The binder, a 94-residue miniprotein, covers a helical stretch and a neighbouring strand of a NIPSNAP domain-containing protein from Alphaproteobacteria.

Target sequence: MTLSAISRYRGGAIDEVAPLARTLKGIYLKYGVGYRLSRFQTGPNEGEWLVIVTYADATAYEKAQALLAQDLECQQVFIEIAKFAKRISREMVVDLDL

Starting binder: GKEKNVEIFEKLKEFFEENEEEFFEANEVIAKIIEKKIEYLEELVAKGELTTEDLIALVALFIFFNYDQGDDDEGALEESAEELLEFLDLLEED

Folding the sequences together gives this model.
């Protein structure tokens, strides 16, 4: 079953976020992990960033976590993100096969 | 300096050990990686070989853990993010 991590972040202008997101997307793709960045346009979370990271299954999730945690470029991206953005929430969801 | 590096390492090690159950409950995979990294860095301290790069790598693991862990229930680890950034500033002063 496909797993996704859904994260909300607050902070960062588009010119700060976009280059880091492009780099991170490339890193995730290297490990077979899907990455999508959006911004809330309305509602109570308006202006926050929405990140959706998708893993093929639970095994892929565990493997990717280990690889990403030790990837030097990934480490640098999260260090830079931490300087201007705060993670508000992170939730794991699973796709129901309907 | 080397004494500053060892001091920062010991603070990070103490933080992990004091919250070990929370780390493993939140993300066992990453918690094991942090634990192994700490064990390796202990060997470097004993040999007088601990570097700034080693510490930056450890801080990065804590930051990654903080940003790739579960929901707000891991909020106890959220306070460490500010301290982690302070450690990076101290390391970058050199």
């Amino acid at each position: 079953m496909t797993l996704s991590a859904i994260s909300r972040y607050r902070g960062g202008a588009i010119d700060e976020v976009a280059p880091l997101a492009r780099t991170l997307k490339g890193i995730y793709l290297k490990y077979g992990v899907g990455y999508r960045l959006s911004r809330f346009q309305t509602g109570p979370n308006e202006g926050e960033w929405l990140v959706i990271v998708t893993y093929a299954d639970a095994t892929a999730y565990e493997k990717a976590q280990a690889l990403l945690a030790q990837d030097l470029e990934c480490q640098q991206v999260f260090i830079e993100i931490a300087k201007f953005a705060k993670r508000i929430s992170r939730e794991m969801v699973v796709d129901l096969d309907l | 300096g080397k004494e500053k590096n060892v001091e920062i390492f010991e603070k990070l090690k103490e933080f992990f050990e004091e919250n070990e159950e929370e780390f493993f409950e939140a993300n066992e995979v990453i918690a094991k990686i942090i634990e192994k990294k700490i064990e390796y860095l202990e060997e470097l301290v004993a040999k007088g070989e601990l570097t700034t790069e080693d510490l930056i790598a450890l801080v990065a693991l804590f930051i990654f853990f903080n940003y790739d862990q579960g929901d707000d229930d891991e909020g106890a680890l959220e306070e460490s993010a500010e301290e982690l950034l302070e450690f990076l500033d101290l390391l970058e002063e050199d």

All structures and effects below come from a prediction model and may differ from real binding. Each step mutates the running best, initially the starting binder, and is judged against it. Mutated positions belong to the binder, and the residues they touch belong to the target.

## Step 1: Two alanines

Ala57Asn/Ala60Gly changes two third-helix residues at the target's Gln75, which Ala57 brushes and Ala60 packs against. Predicted affinity rises sharply, and both mutations are kept. Asn57 packs on Leu72, while Gly60 only grazes Gln75 and Ile79. Removing a methyl group may let the helix settle closer, though either mutation could be responsible.

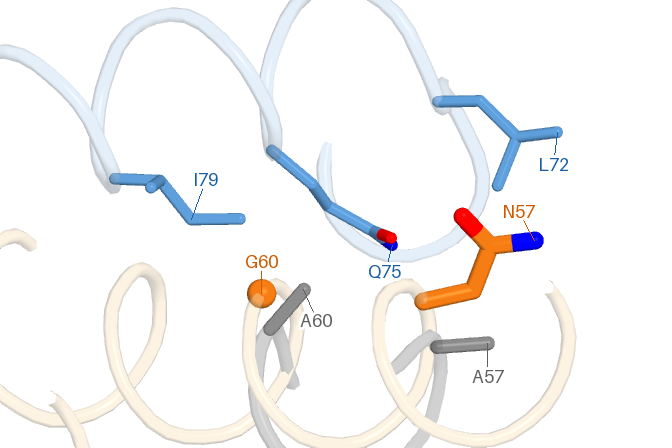
Ala57Asn/Ala60Gly beside Leu72, Gln75 and Ile79, with old side chains gray, new ones orange and target residues blue. In every panel, a dashed line is a polar contact in that particular model; the text follows the consensus of the predictions, so the two can differ.

## Step 2: Aspartate and tryptophan

Gly60Asp/Tyr67Trp replaces that glycine and a tyrosine that nestles among the target's Tyr9, Phe78, Ile81 and Ala82 and hydrogen-bonds to the Ala85 backbone. The predicted effect is strongly negative. No reliable complex emerges, perhaps because one or both larger side chains crowd the interface.

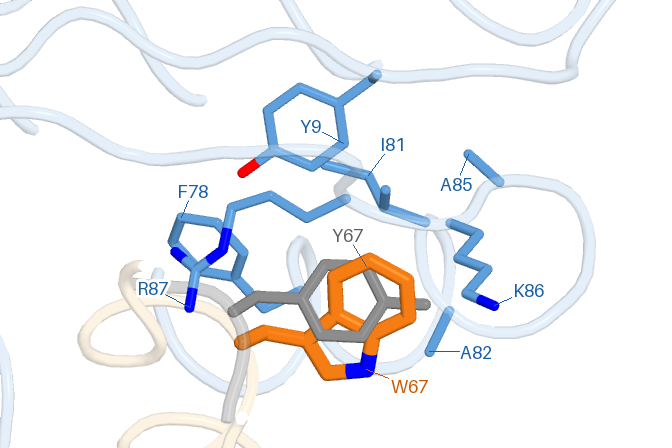
Tyr67Trp near the target's Tyr9, Phe78, Ile81 and Ala82.

## Step 3: The tyrosine hydroxyl

Tyr67Phe/Gln69Ala/Asp73Ile/Gly75Glu removes the tyrosine's hydroxyl and Gln69's hydrogen bond to the target's Gln65. Asp73 and Gly75 only skim Ile88 and Arg87, respectively. Predicted affinity holds steady, and the running best stays. Phe67 keeps most of the packing without the bond to Ala85, suggesting that this bond is dispensable.

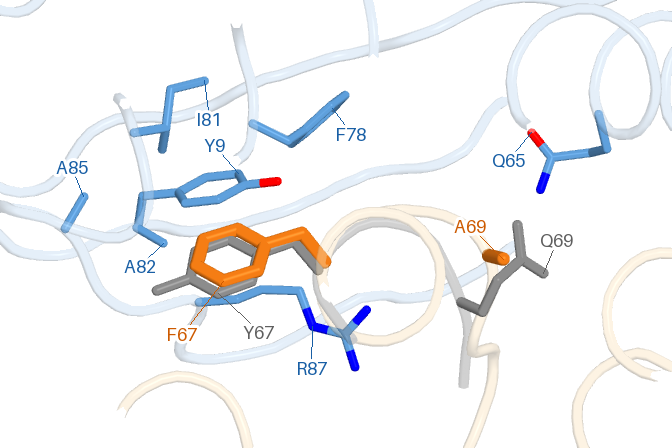
Tyr67Phe/Gln69Ala with the target's Tyr9, Gln65 and Phe78.

## Step 4: The tyrosine ring

Ile8Val/Tyr67Asp/Gln69Ala/Asp72Tyr replaces the ring itself, along with Gln69, the non-contacting Ile8, and Asp72, which forms a salt bridge with the target's Arg87. The predicted effect is about neutral, so nothing is adopted. The salt bridge and most ring contacts vanish, but Asp67 still touches Phe78 and keeps a backbone bond to Arg87. New packing by the binder's Ile33 and Ile63 may compensate.

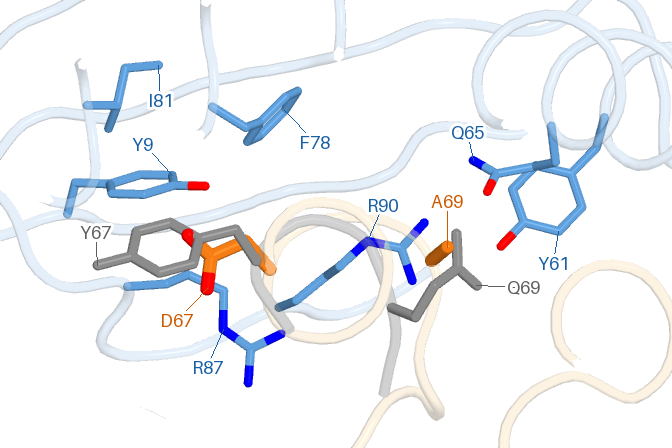
Tyr67Asp/Gln69Ala near the target's Gln65, Phe78 and Arg87.

## Step 5: Along the target helix

Asn27Thr/Ile33Met/Leu61His/Phe64Asn alters a loop residue grazing the target's Gln65 and three hydrophobic residues. Ile33 lies on Ala66 and Gln70, Leu61 on Ala69, and Phe64 on Leu68, Ala69, Cys74 and Phe78. By the model, this variant is far less likely to bind. It has no dependable placement, plausibly because polar groups now face a nonpolar patch.

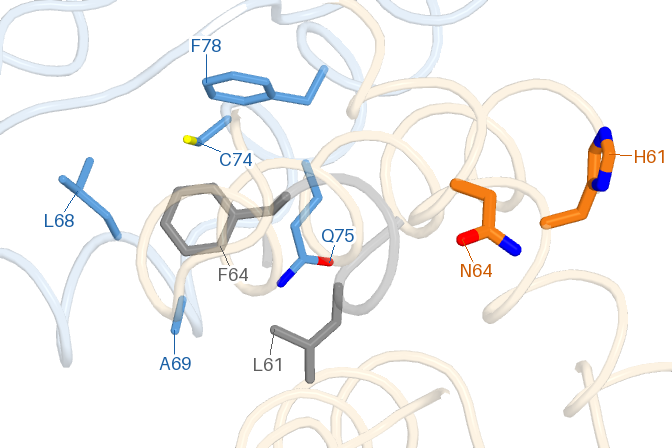
Leu61His/Phe64Asn, laid onto the earlier pose, by the target's Leu68, Ala69, Cys74 and Phe78.

## Step 6: Positions 27 and 30

Asn27Ile/Ile30Arg changes the same loop residue and a second-helix isoleucine resting on the target's Gln65 and Ala69. The pair is predicted to impair binding severely. Arg30 scarcely reaches Gln65 and leaves Ala69. A long, charged side chain probably cannot reproduce isoleucine's compact fit.

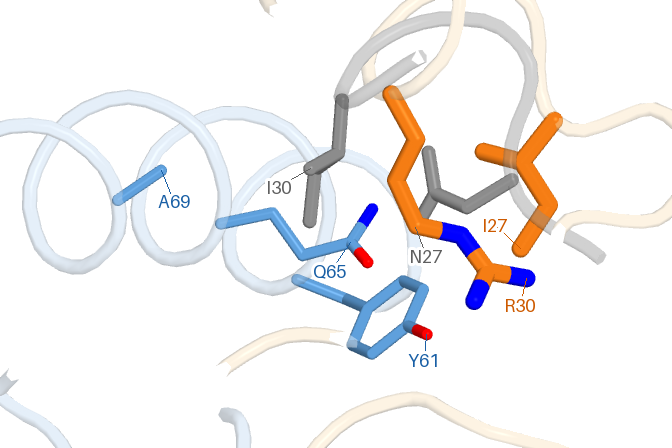
Asn27Ile/Ile30Arg facing the target's Tyr61, Gln65 and Ala69.

## Step 7: Valine and two aromatics

In Asn27Thr/Ile63Val/Asn66Tyr/Ala76Trp, the best-connected old residue is Ile63, packed on the target's Phe78 and Ile79. Asn27 brushes Gln65, and the other two brush Arg87. Predicted affinity falls. Val63 loses Ile79, and a backbone bond to Arg87 appears at Tyr66 but disappears at Tyr67. Reduced hydrophobic contact may contribute.

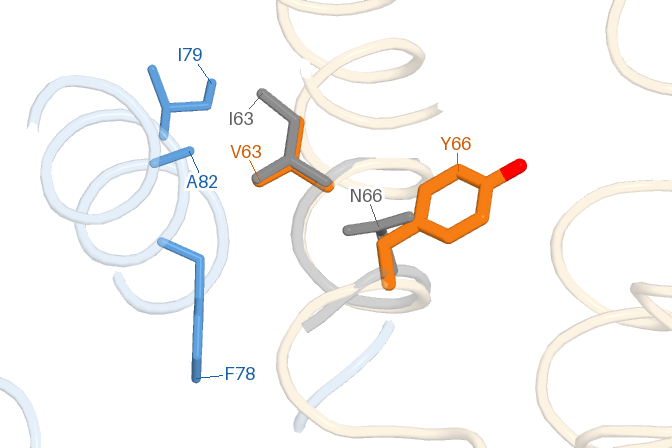
Ile63Val/Asn66Tyr near the target's Phe78, Ile79 and Ala82.

## Step 8: Valine and a charge reversal

Ile63Val/Glu78Lys shortens that isoleucine again and reverses a fourth-helix charge that lightly touches the target's Lys86. The predicted effect is negative. Val63 retains both partners this time, and Lys78 makes no lasting contact. Looser packing or repulsion from Lys86 is possible, but the contacts do not settle it.

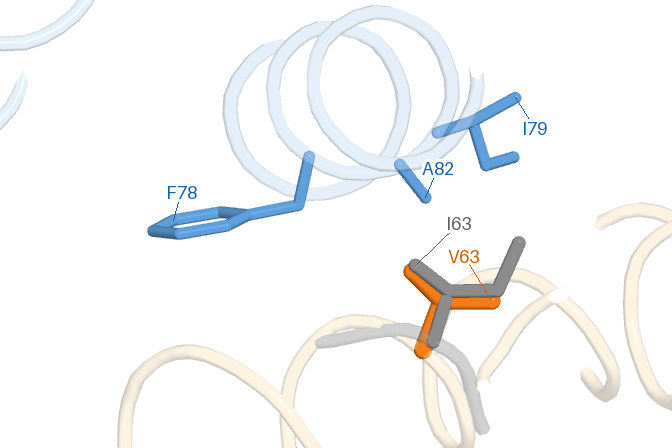
Ile63Val against the target's Phe78, Ile79 and Ala82.

## Step 9: The end of the third helix

Asn27Ser/Ile63Leu/Asp68Ala/Gly70Gln revisits Asn27 and Ile63. It also replaces Asp68, hydrogen-bonded to the target's Tyr28 and Arg90, and Gly70, which skims Arg87 and Arg90. The set is predicted to improve binding and joins the running best.

Leu63 packs on Ile79 and Ala82, and Ser27 makes no stable contact. Ala68 gives up Tyr28 but packs on Phe78, with backbone bonds to Gln65 and Arg90, while Gln70 adds one to Arg87. A snugger fit along the strand may explain the shared gain.

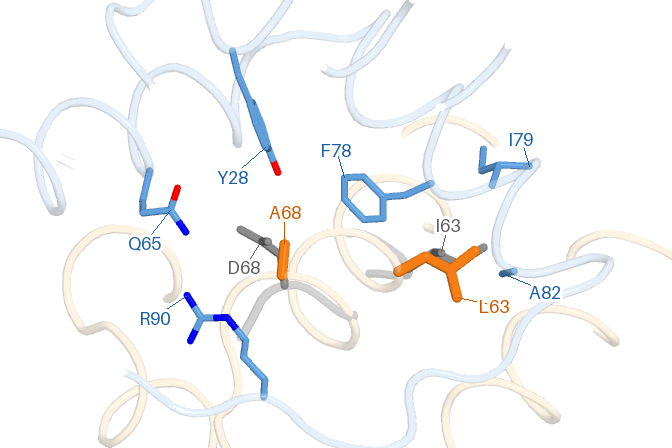
Ile63Leu/Asp68Ala among the target's Tyr28, Phe78, Ile79, Ala82 and Arg90.

## Step 10: Two isoleucines

Ile30Leu/Ile56Trp replaces one isoleucine now packed on the target's Gln65, Ala66 and Ala69, and another just reaching Ile79. Predicted affinity drops steeply. Trp56 gains packing on Ile79 and Lys83, but Leu30 loses steady contact. Either leucine's different branching or tryptophan's bulk could lift the second helix away.

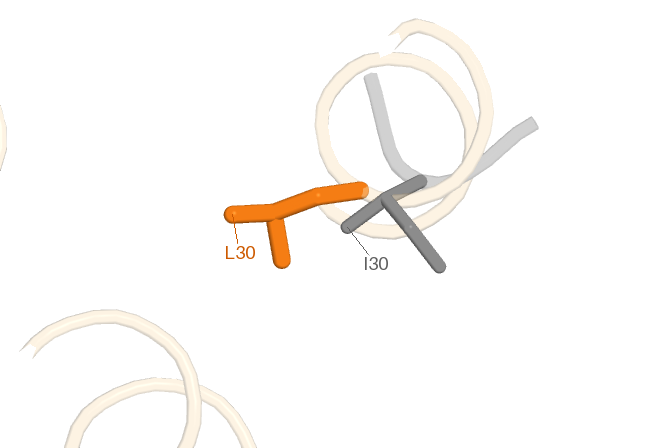
Ile30Leu, with the old binder laid onto the new pose and no target residue close enough to draw.

## Step 11: Positions 69 and 85

Gln69Trp/Leu85Met changes a glutamine bonded to the target's Gln65 and Arg90, and a leucine lying on Ala82 and Lys83. The model makes binding much less likely and offers no trustworthy arrangement. Since alanine is tolerated at 69 in earlier combinations, tryptophan's size is a likelier cause than the lost amide, although Met85 may contribute.

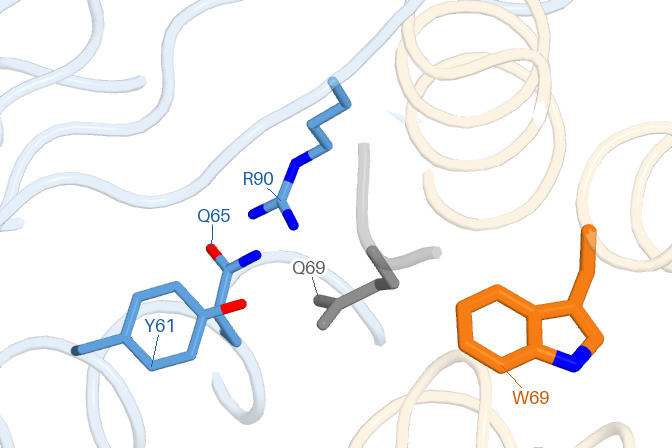
Gln69Trp, laid onto the earlier pose, beside the target's Tyr61, Gln65 and Arg90.

## Step 12: Positions 68 and 77

Ala68Leu/Leu77Tyr enlarges the alanine on the target's Phe78 and a leucine grazing Arg87. The predicted effect is heavily negative. Tyr77 packs on Arg87, but Leu68 loses Phe78 and its backbone bond to Gln65. The binder's Asn66 and Tyr67 also shed contacts, suggesting that added bulk displaces this segment.

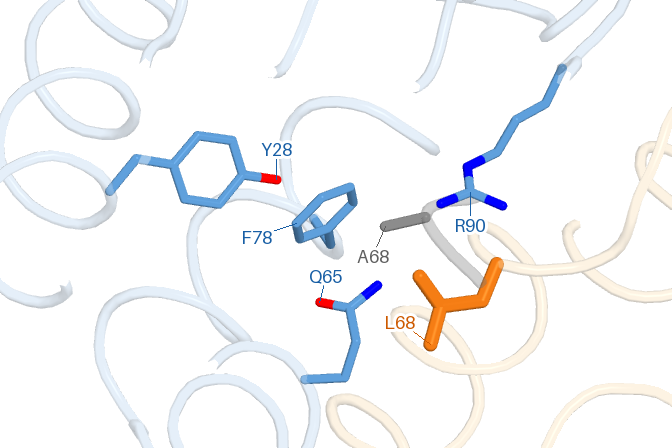
Ala68Leu among the target's Tyr28, Gln65, Phe78 and Arg90.

## Step 13: Serine and glutamate

Gly60Ser/Leu88Glu puts polar groups at two positions that lightly touch the target's Ile79, with Gly60 also near Gln75 and Leu88 near Lys83. Predicted affinity falls, even though Ser60 hydrogen-bonds to Gln75 and Glu88 forms a salt bridge with Lys83. Both also pack on Ile79, where shedding water from polar groups may cost more than the bonds return.

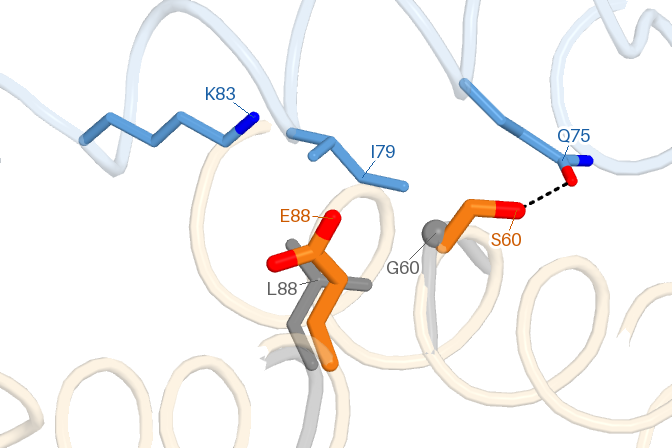
Gly60Ser/Leu88Glu by the target's Gln75, Ile79 and Lys83.

## Step 14: Two glutamates

Glu7Arg/Glu78Leu replaces one glutamate without steady target contact and another that brushes Lys86. Predicted affinity rises, and both mutations are carried forward. Neither new residue holds onto the target, but the binder's Asn57 and Gln69 gain hydrogen bonds to Gln76 and Tyr61, respectively. The effect may be indirect, through the binder's fold or overall charge.

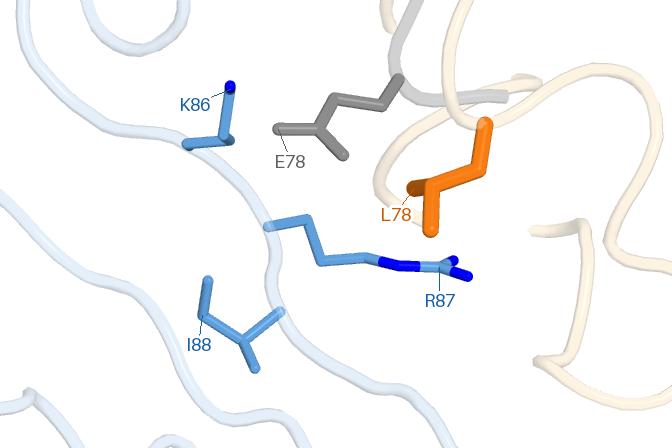
Glu78Leu near the target's Lys86, Arg87 and Ile88.

## Step 15: Glutamates and aromatics

Lys37Tyr/Leu61Glu/Tyr67Glu/Ala68Phe changes a lysine grazing the target's Leu72, the leucine on Ala69, and the two residues beside Phe78. This combination is predicted to impair binding greatly. Glu61 hardly touches Ala69, Glu67 bonds to Tyr9 but loses most packing, and Phe68 shifts to Tyr61 and Gln65. Because aspartate is tolerated at 67 in step 4, charge at 61 or bulk at 68 seems the likelier cause.

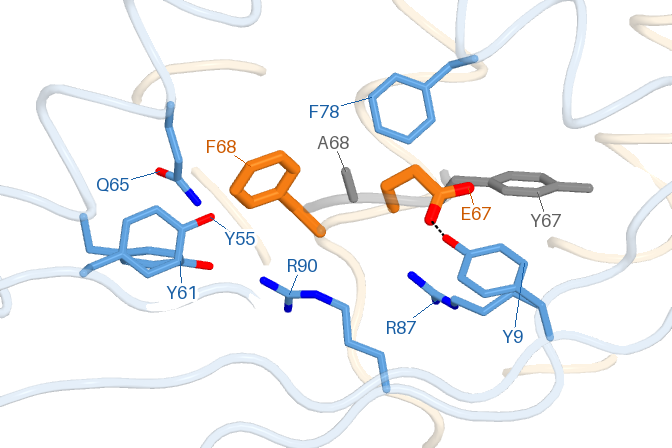
Tyr67Glu/Ala68Phe among the target's Tyr9, Tyr61, Gln65 and Phe78.

## Step 16: Along the third helix

Ile56Leu/Asn57Leu/Gly60Gln/Phe64Asn replaces Asn57, which touches the target's Leu72 and Gln76, its lightly contacting neighbours Ile56 and Gly60, and the phenylalanine on Leu68, Ala69, Cys74 and Phe78. The variant is far less likely to bind, by the model. As in step 5, which shares Phe64Asn, no convincing complex forms. This implicates the lost ring without isolating it.

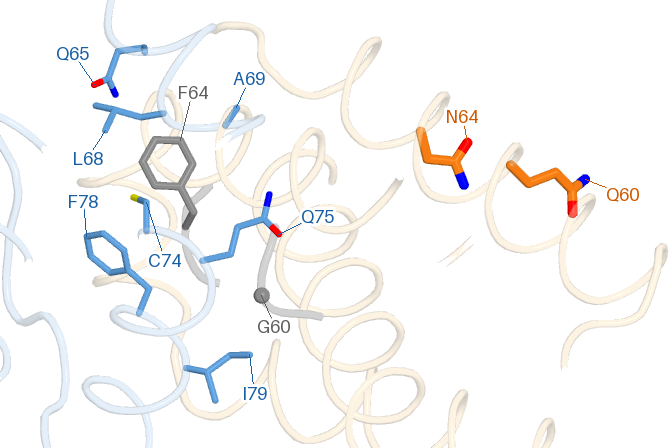
Gly60Gln/Phe64Asn, laid onto the earlier pose, near the target's Leu68, Gln75 and Phe78.

## What the target asks of a binder

The best design combines steps 1, 9 and 14. Its interface is confidently modelled, and its predicted binding is far better than that of the start.

Final binder: GKEKNVRIFEKLKEFFEENEEEFFEASEVIAKIIEKKIEYLEELVAKGELTTEDLINLVGLFLFFNYAQQDDDEGALLESAEELLEFLDLLEED

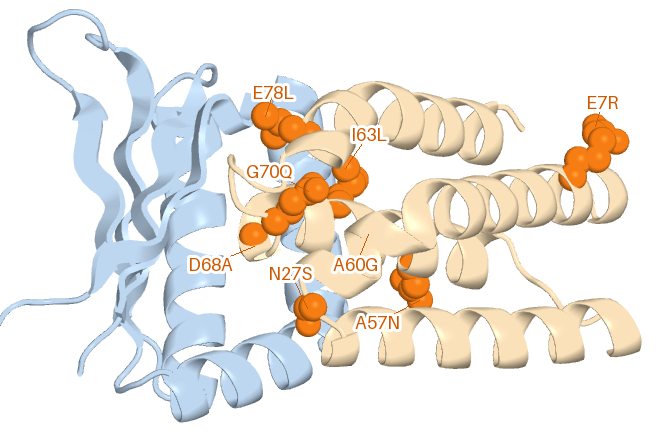
The final complex, with the target pale blue, the binder pale orange and side chains that differ from the start as orange spheres.

Because mutations come in groups, individual preferences remain inferences. The predictions favor hydrophobic cover for the target's helical face: Ile30, Ile33 and Leu61 over the Ala66 and Ala69 region, Phe64 between Leu68 and Phe78, and Leu63, Leu85 and Leu88 around Ile79 and Ala82.

They also favor small residues where the chains approach closely, namely the binder's Gly60 and Ala68, with Asn57 reaching the target's Leu72 and Gln76. Binder residues 66 to 70 hold the target's Arg87 and Arg90 through backbone hydrogen bonds. Within that segment, Tyr67 packs widely yet can give way to phenylalanine or aspartate in some combinations.

The predictions disfavor variants with polar replacements at binder positions 61 and 64, added bulk at 60, 68 or 69, valine at 63, or leucine or arginine at 30. An extra hydrogen bond or salt bridge does not guarantee higher predicted affinity.